Designing a minibinder against a WbuC family protein

The target is a bacterial cupin fold metalloprotein of the WbuC family.

Target sequence: MPQNPVQIHSDLLDQVVKEARASERRRMNFNFHQLEDPANRMLNAIEPESYIRPHRHLEPPRDEAFFVLRGKGVVVLFKDDGSVEHVCRLDLETEHFGTDIPAGWYHTIVSLQSGSVFYEVKAGPYEPAKAKEFASWAPGDNTPEAAVYLDQLKKIISEFD

Starting binder sequence: MIKKVKLEDGDYEAELEDYSDEEGSGYFIRVYEKGKKKPAYEQVFMGNEDLVVDFANFVVKLLK

All structures and outcomes here are computed predictions, with no binding measurements behind them.

1. What happens when the starting binder takes V44→I, G47→A and D54→Q? V44 grazes target N29, G47 has no steady contact, and the helical D54 hydrogen-bonds to target Q15 and salt-bridges K18, close to the like-charged E19. Result: The mutant is level by the score, so the starting design remains the parent. I44 packs against target Y126, A47 brushes M28, and Q54 hydrogen-bonds to E19. Relief of charge repulsion may offset the lost attraction to K18.

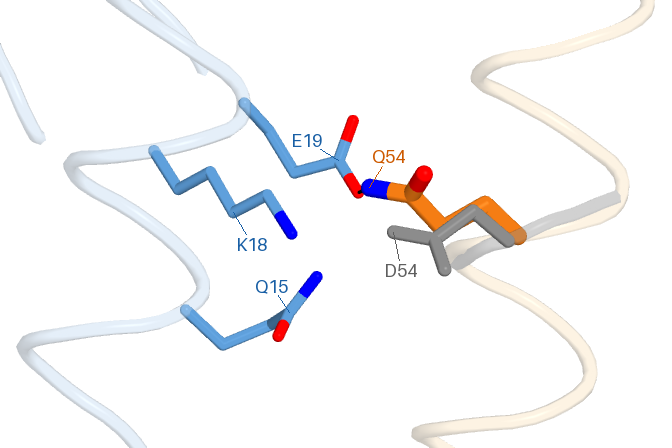
D54→Q beside target Q15, K18 and E19, with the old side chain gray, the new one orange and target residues blue. These views use one predicted model apiece and draw its polar contacts as dashes; the text goes by what most predictions agree on, which may be fewer bonds.

2. How do the strand substitutions F28→Q and Q43→M fare? Binder F28 rests on target L35, while Q43 packs against target N29 and N31 and hydrogen-bonds to their backbone. Result: The mutant underperforms in silico and cannot be placed reliably. Methionine cannot replace glutamine's side-chain hydrogen bonds, and glutamine offers L35 less nonpolar surface, so either change could be responsible.

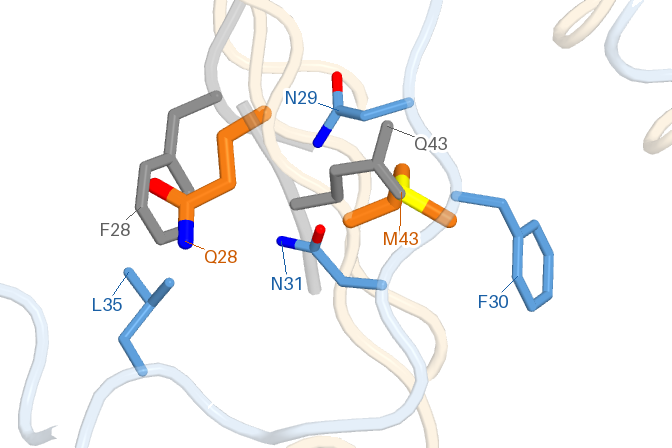
Q43→M and F28→Q, overlaid on the parent's pose, with target N29, F30, N31 and L35.

3. What if V44→I and D54→Q come with F55→N? Binder F55, on the helix, lies against target E19 and F30; V44 grazes N29, and D54 pairs with Q15 and K18. Result: The modelled interface improves, and this mutant becomes the parent. N55 hydrogen-bonds to target E19, I44 packs against Y126 and P128, and Q54 has no steady partner. An amide plausibly suits the acidic E19 better than a phenyl ring, although no mutant isolates F55→N.

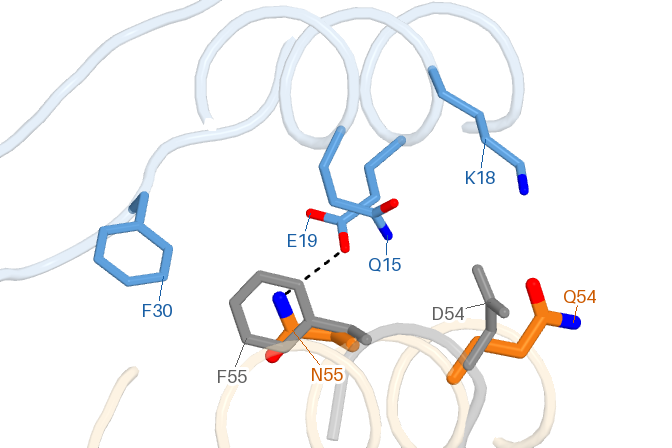
F55→N and D54→Q with target Q15, K18, E19 and F30.

4. What does F45→M do at a binder strand position that packs against target E19 and M28? Result: The mutant is inferior by the score, and its placement is uncertain. In this parent, the rigid ring may provide support that flexible methionine does not.

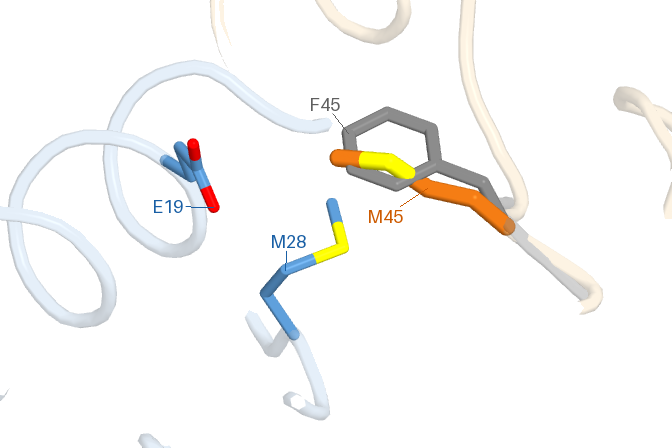
F45→M with target E19 and M28.

5. How does the binder respond to P39→K and L51→F? The loop backbone at P39 hydrogen-bonds to target Q34, and the helical L51 nestles against target E19, A22 and S23. Result: The modelled interface deteriorates. K39 only skims target Q34 and E36, and F51 scarcely reaches E19. The ring may fit leucine's site poorly, though removing proline could also matter.

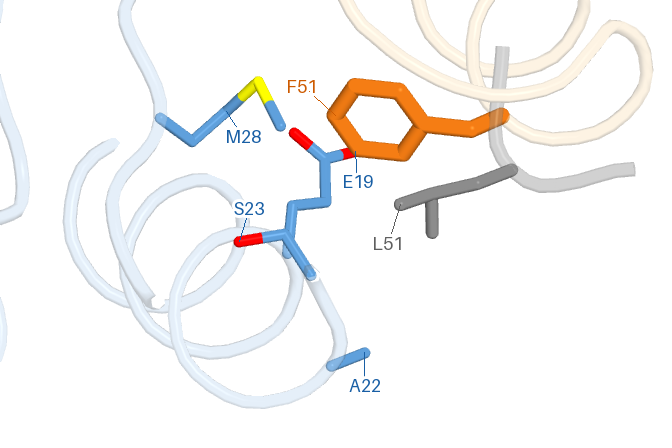
L51→F with target E19, A22, S23 and M28.

6. What follows from E23→K, R30→Q and Y41→G? The binder's loop residue E23 salt-bridges target R27 and K132 and touches F134, near D141. On the binder's strands, R30 has no steady contact and Y41 leans on target F30. Result: The mutant underperforms badly in silico, with no dependable pose. Lysine would face positive charges and glycine could loosen the strand, but these effects cannot be separated.

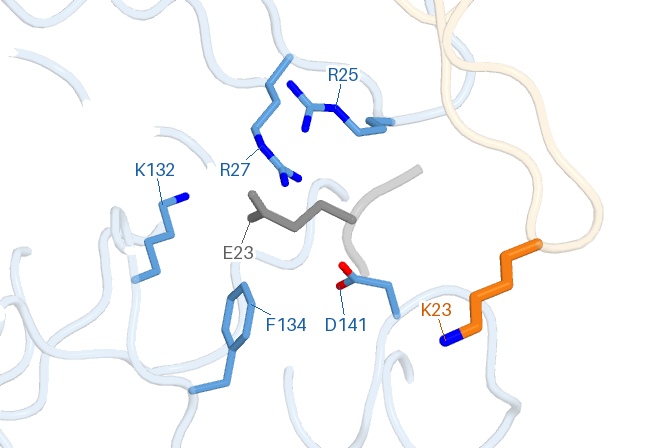
E23→K, overlaid on the parent's pose, with target R25, R27, K132, F134 and D141.

7. What about L51→Y alone, where the binder's leucine meets target E19, A22 and S23? Result: By the score, this mutant is far inferior, and no reliable pose emerges. As with phenylalanine, a bulky ring probably sits awkwardly against the target helix.

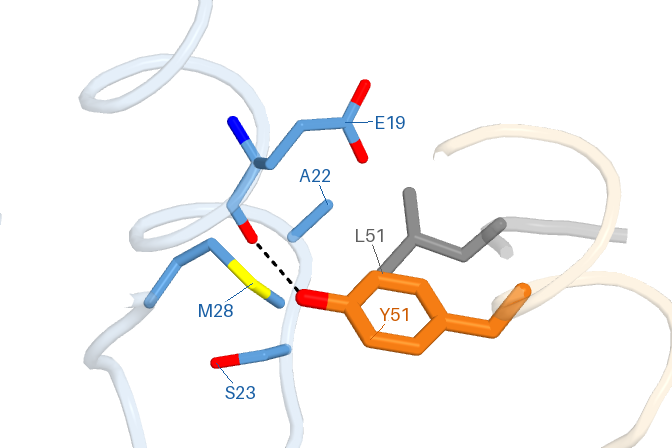
L51→Y with target E19, A22, S23 and M28.

8. How do E42→W and I44→N affect the binder's fourth strand? E42 contacts target Q34 and L35, bonding to the latter's backbone, and I44 lies against Y126 and P128. Result: The pair underperforms in silico. W42 spreads over target H33, Q34, L35 and Y126, and N44 hydrogen-bonds to Y126, but binder Q43 and F45 lose some packing. The new contacts may not repay those losses and the removal of isoleucine's nonpolar surface.

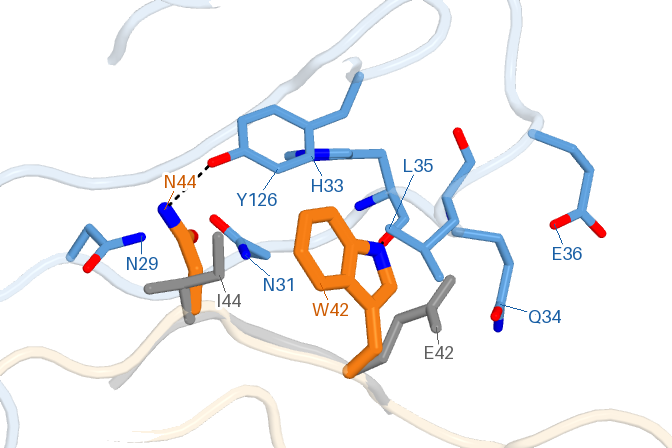
E42→W and I44→N with target N29, N31, H33, Q34, L35, E36 and Y126.

9. What is the effect of E22→Q, in a binder loop resting on target F134? Result: The modelled interface is essentially unchanged, and the parent stays. Q22 touches F134 too, suggesting that this contact does not need a charge.

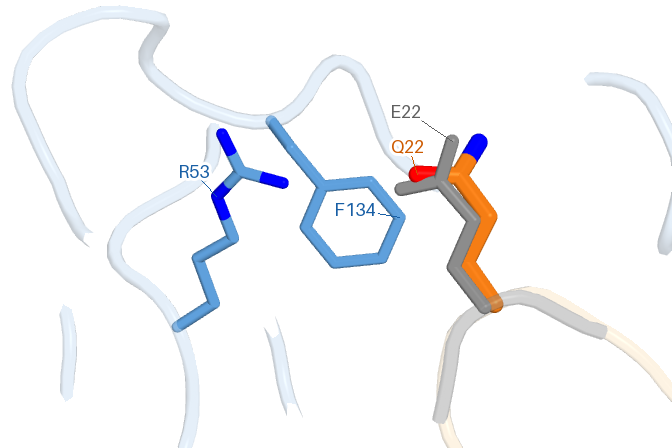
E22→Q with target R53 and F134.

10. What comes of pairing E42→F with F58→T? Binder E42 contacts target Q34 and L35, while the helical F58 covers target L12 and Q15. Result: The mutant is inferior by the score and has no trustworthy placement. Threonine may cover L12 too poorly, or a ring may be unsuitable at position 42.

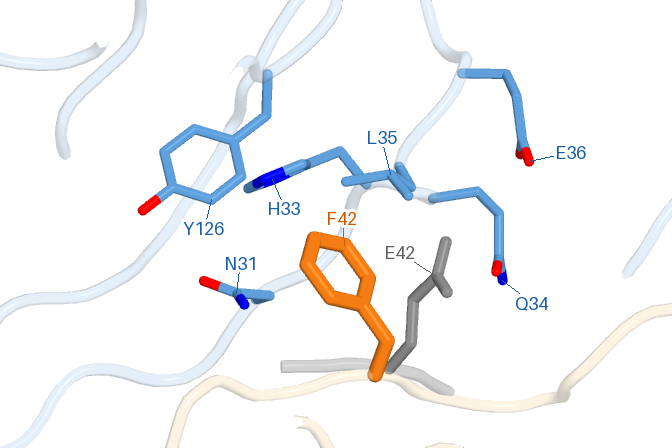
E42→F with target N31, H33, Q34, L35, E36 and Y126.

11. How does E23→Q fare, where the binder's glutamate pairs with target R27 and K132? Result: It underperforms in silico, leaving the pose unresolved. Glutamine keeps roughly the same size but cannot form salt bridges, so the charge appears to matter despite the nearby target D141.

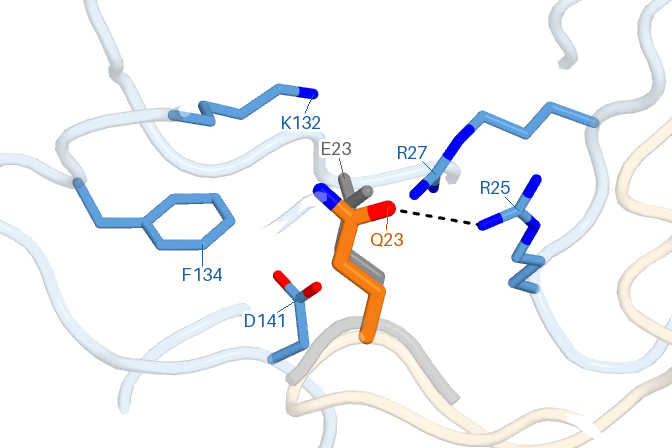
E23→Q with target R25, R27, K132, F134 and D141.

12. What does D18→P do on the binder's second strand, where aspartate has no steady target contact? Result: The mutant outperforms the parent in silico and replaces it. P18 has no steady contact either, so contacts do not explain the gain. Proline might help by restricting the local backbone.

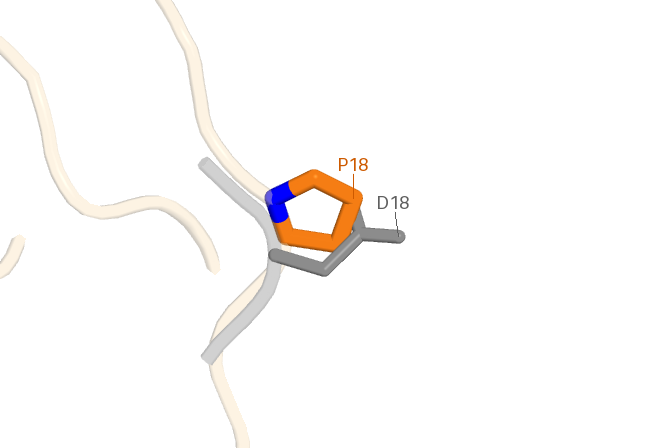
D18→P, with no target residue close enough to draw.

13. What happens with Y41→T, at a binder strand position that leans on target F30? Result: The modelled interface deteriorates. T41 only brushes target N31 and Q34, while binder Q43 gains contact with F30 but loses its hold on N29. This parent may depend on tyrosine to cover F30.

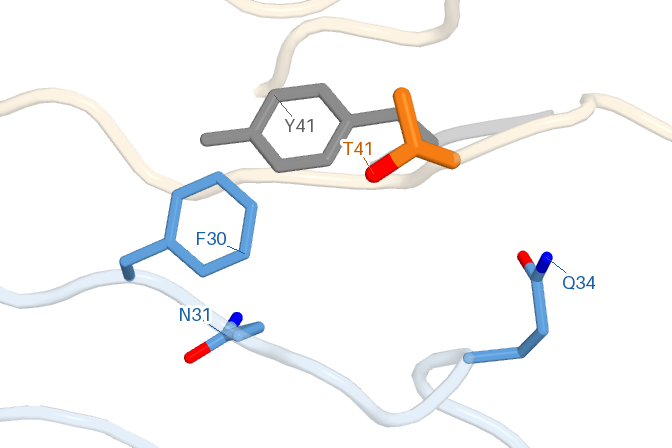
Y41→T with target F30, N31 and Q34.

14. What if F45→M accompanies V59→F? Binder F45 packs against target E19 and M28, and the helical V59 just reaches target F30. Result: Superior by the score, this mutant becomes the parent. M45 has no steady contact, while F59 packs against target F30 and binder Y41 leaves that ring to bond with the backbone of N31. Since F45→M alone underperformed, the new aromatic packing is the likelier cause, though that test used an earlier parent.

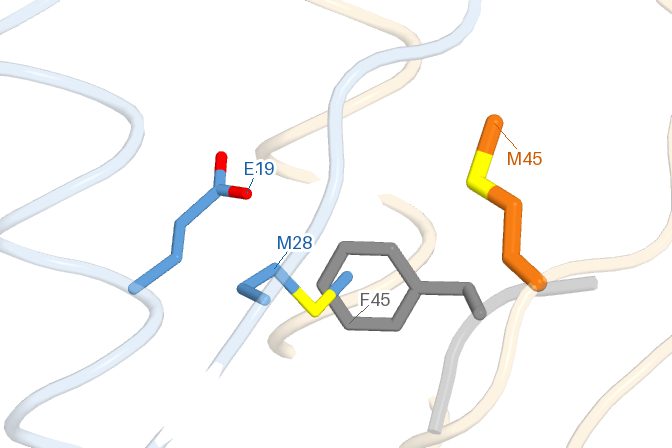
F45→M with target E19 and M28.

15. How does Y19→A play out, given that this binder loop tyrosine only grazes target P128? Result: The modelled interface deteriorates sharply. A19 has no steady contact, and binder E23 gains a salt bridge to target R25. These changes do not explain so large a drop; the ring may help shape its own loop.

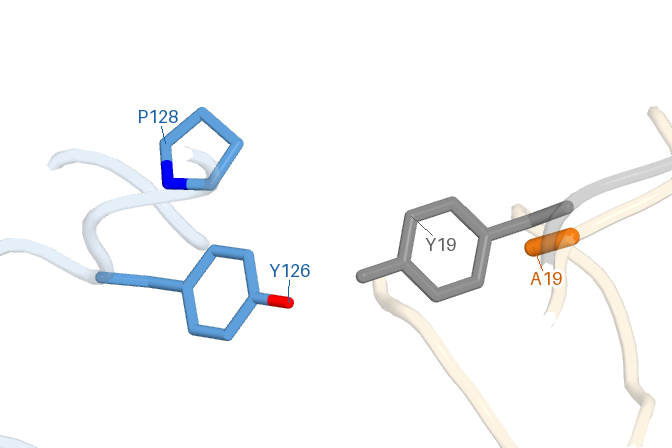
Y19→A with target Y126 and P128.

16. What does Y41→T do in the present parent, where the tyrosine hydrogen-bonds to the backbone of target N31? Result: The mutant outperforms in silico and is the new parent. T41 packs against target Q34, binder E42 gains packing with L35, and binder Q43 bonds to the backbone of N31. With F59 covering target F30, tyrosine is probably dispensable, which would explain the contrast with mutant 13.

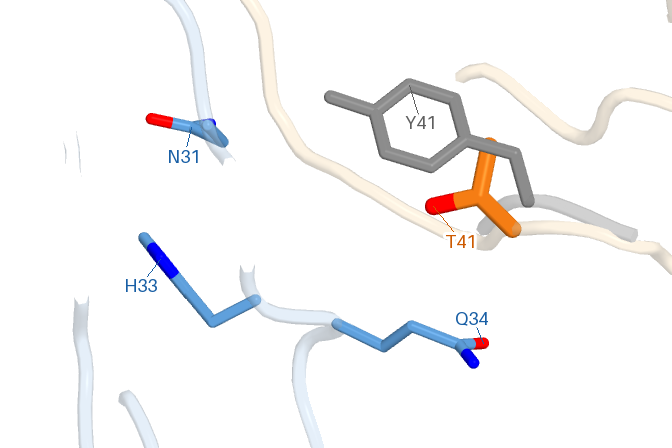
Y41→T with target N31, H33 and Q34.

17. What is the effect of G10→K, at a binder loop position without steady target contact? Result: The mutant roughly ties with the parent in silico and is not kept. K10 finds no lasting partner either, as expected for a site outside the interface.

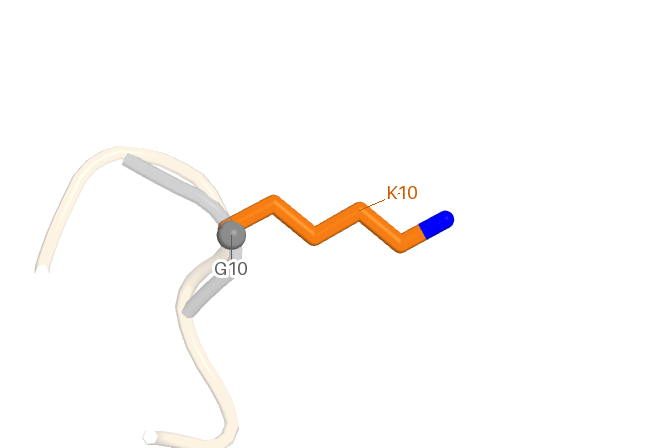
G10→K, with no target residue close enough to draw.

18. How does L51→H fare where the binder helix meets target E19, A22 and S23? Result: It is far inferior by the score. H51 hydrogen-bonds to E19 but gives up A22 and S23, and the binder shifts. A polar bond apparently cannot make up for leucine's fit.

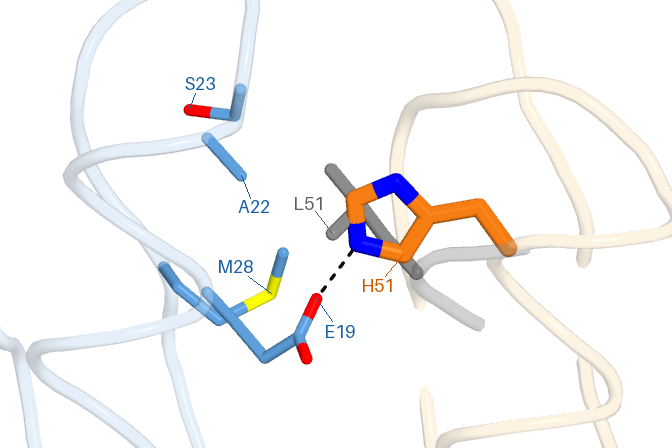
L51→H with target E19, A22, S23 and M28.

19. What happens when T41→Y and Q54→D restore the starting residues? Binder T41 touches target Q34, and Q54 now hydrogen-bonds to target Q15. Result: The mutant underperforms heavily in silico. Y41 merely skims target F30 and N31. D54 bonds to Q15 and regains the K18 salt bridge but sits near E19, while binder E42 and N55 lose hydrogen bonds involving the backbone. Charge repulsion, a poorly accommodated tyrosine or both may be responsible.

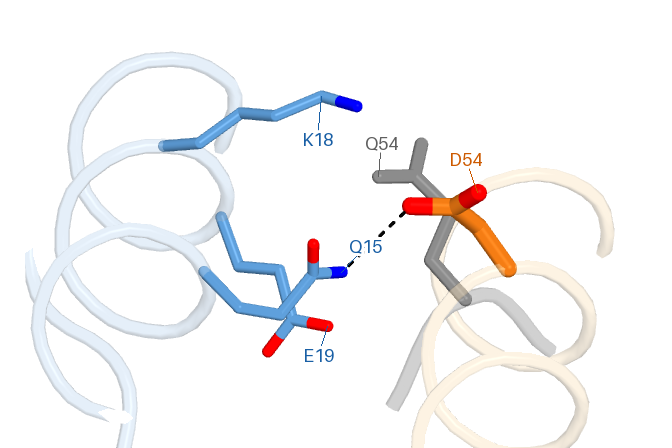
Q54→D with target Q15, K18 and E19.

The best design is mutant 16, carrying D18→P, Y41→T, V44→I, F45→M, D54→Q, F55→N and V59→F. It is far superior to the start by the score, and its interface is confidently predicted.

Final binder sequence: MIKKVKLEDGDYEAELEPYSDEEGSGYFIRVYEKGKKKPATEQIMMGNEDLVVQNANFFVKLLK

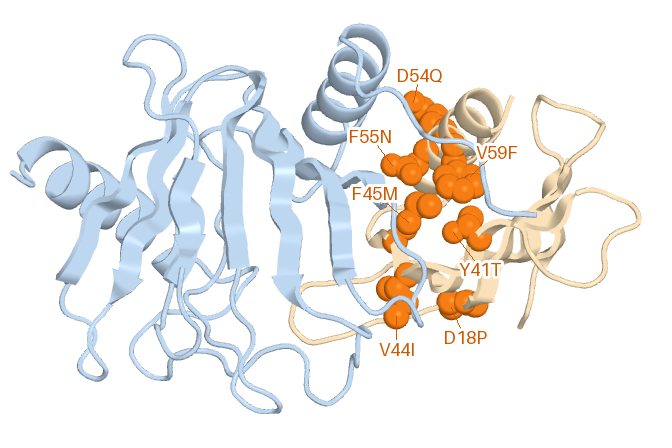
The final complex, with the target pale blue, the binder pale orange and side chains that differ from the start as orange spheres.

The predictions favor a binder helix that combines nonpolar packing with neutral amides. Binder L51 fits against target E19, A22 and S23, while F58, F59 and L62 cover the patch around target L12 and F30. Binder Q54 and N55 hydrogen-bond to target Q15 and E19, although their separate contributions are untested.

Along the binder's fourth strand, the models favor E42 and Q43 for hydrogen bonds to target N31, Q34 and L35, and nonpolar I44 against target Y126 and P128. Threonine at 41 is favored only in the parent that has M45 and F59. In the binder's loops, position 23 calls for a negative charge facing target R27 and K132, tyrosine at 19 is much preferred to alanine, and position 22 accepts glutamate or glutamine. Proline at 18 helps without steady target contact.

The predictions argue against rings at binder position 51, removing the charge at 23, and leaving target F30 without an aromatic partner. Aromatics at 42 also look unfavorable, though they appear only alongside other substitutions.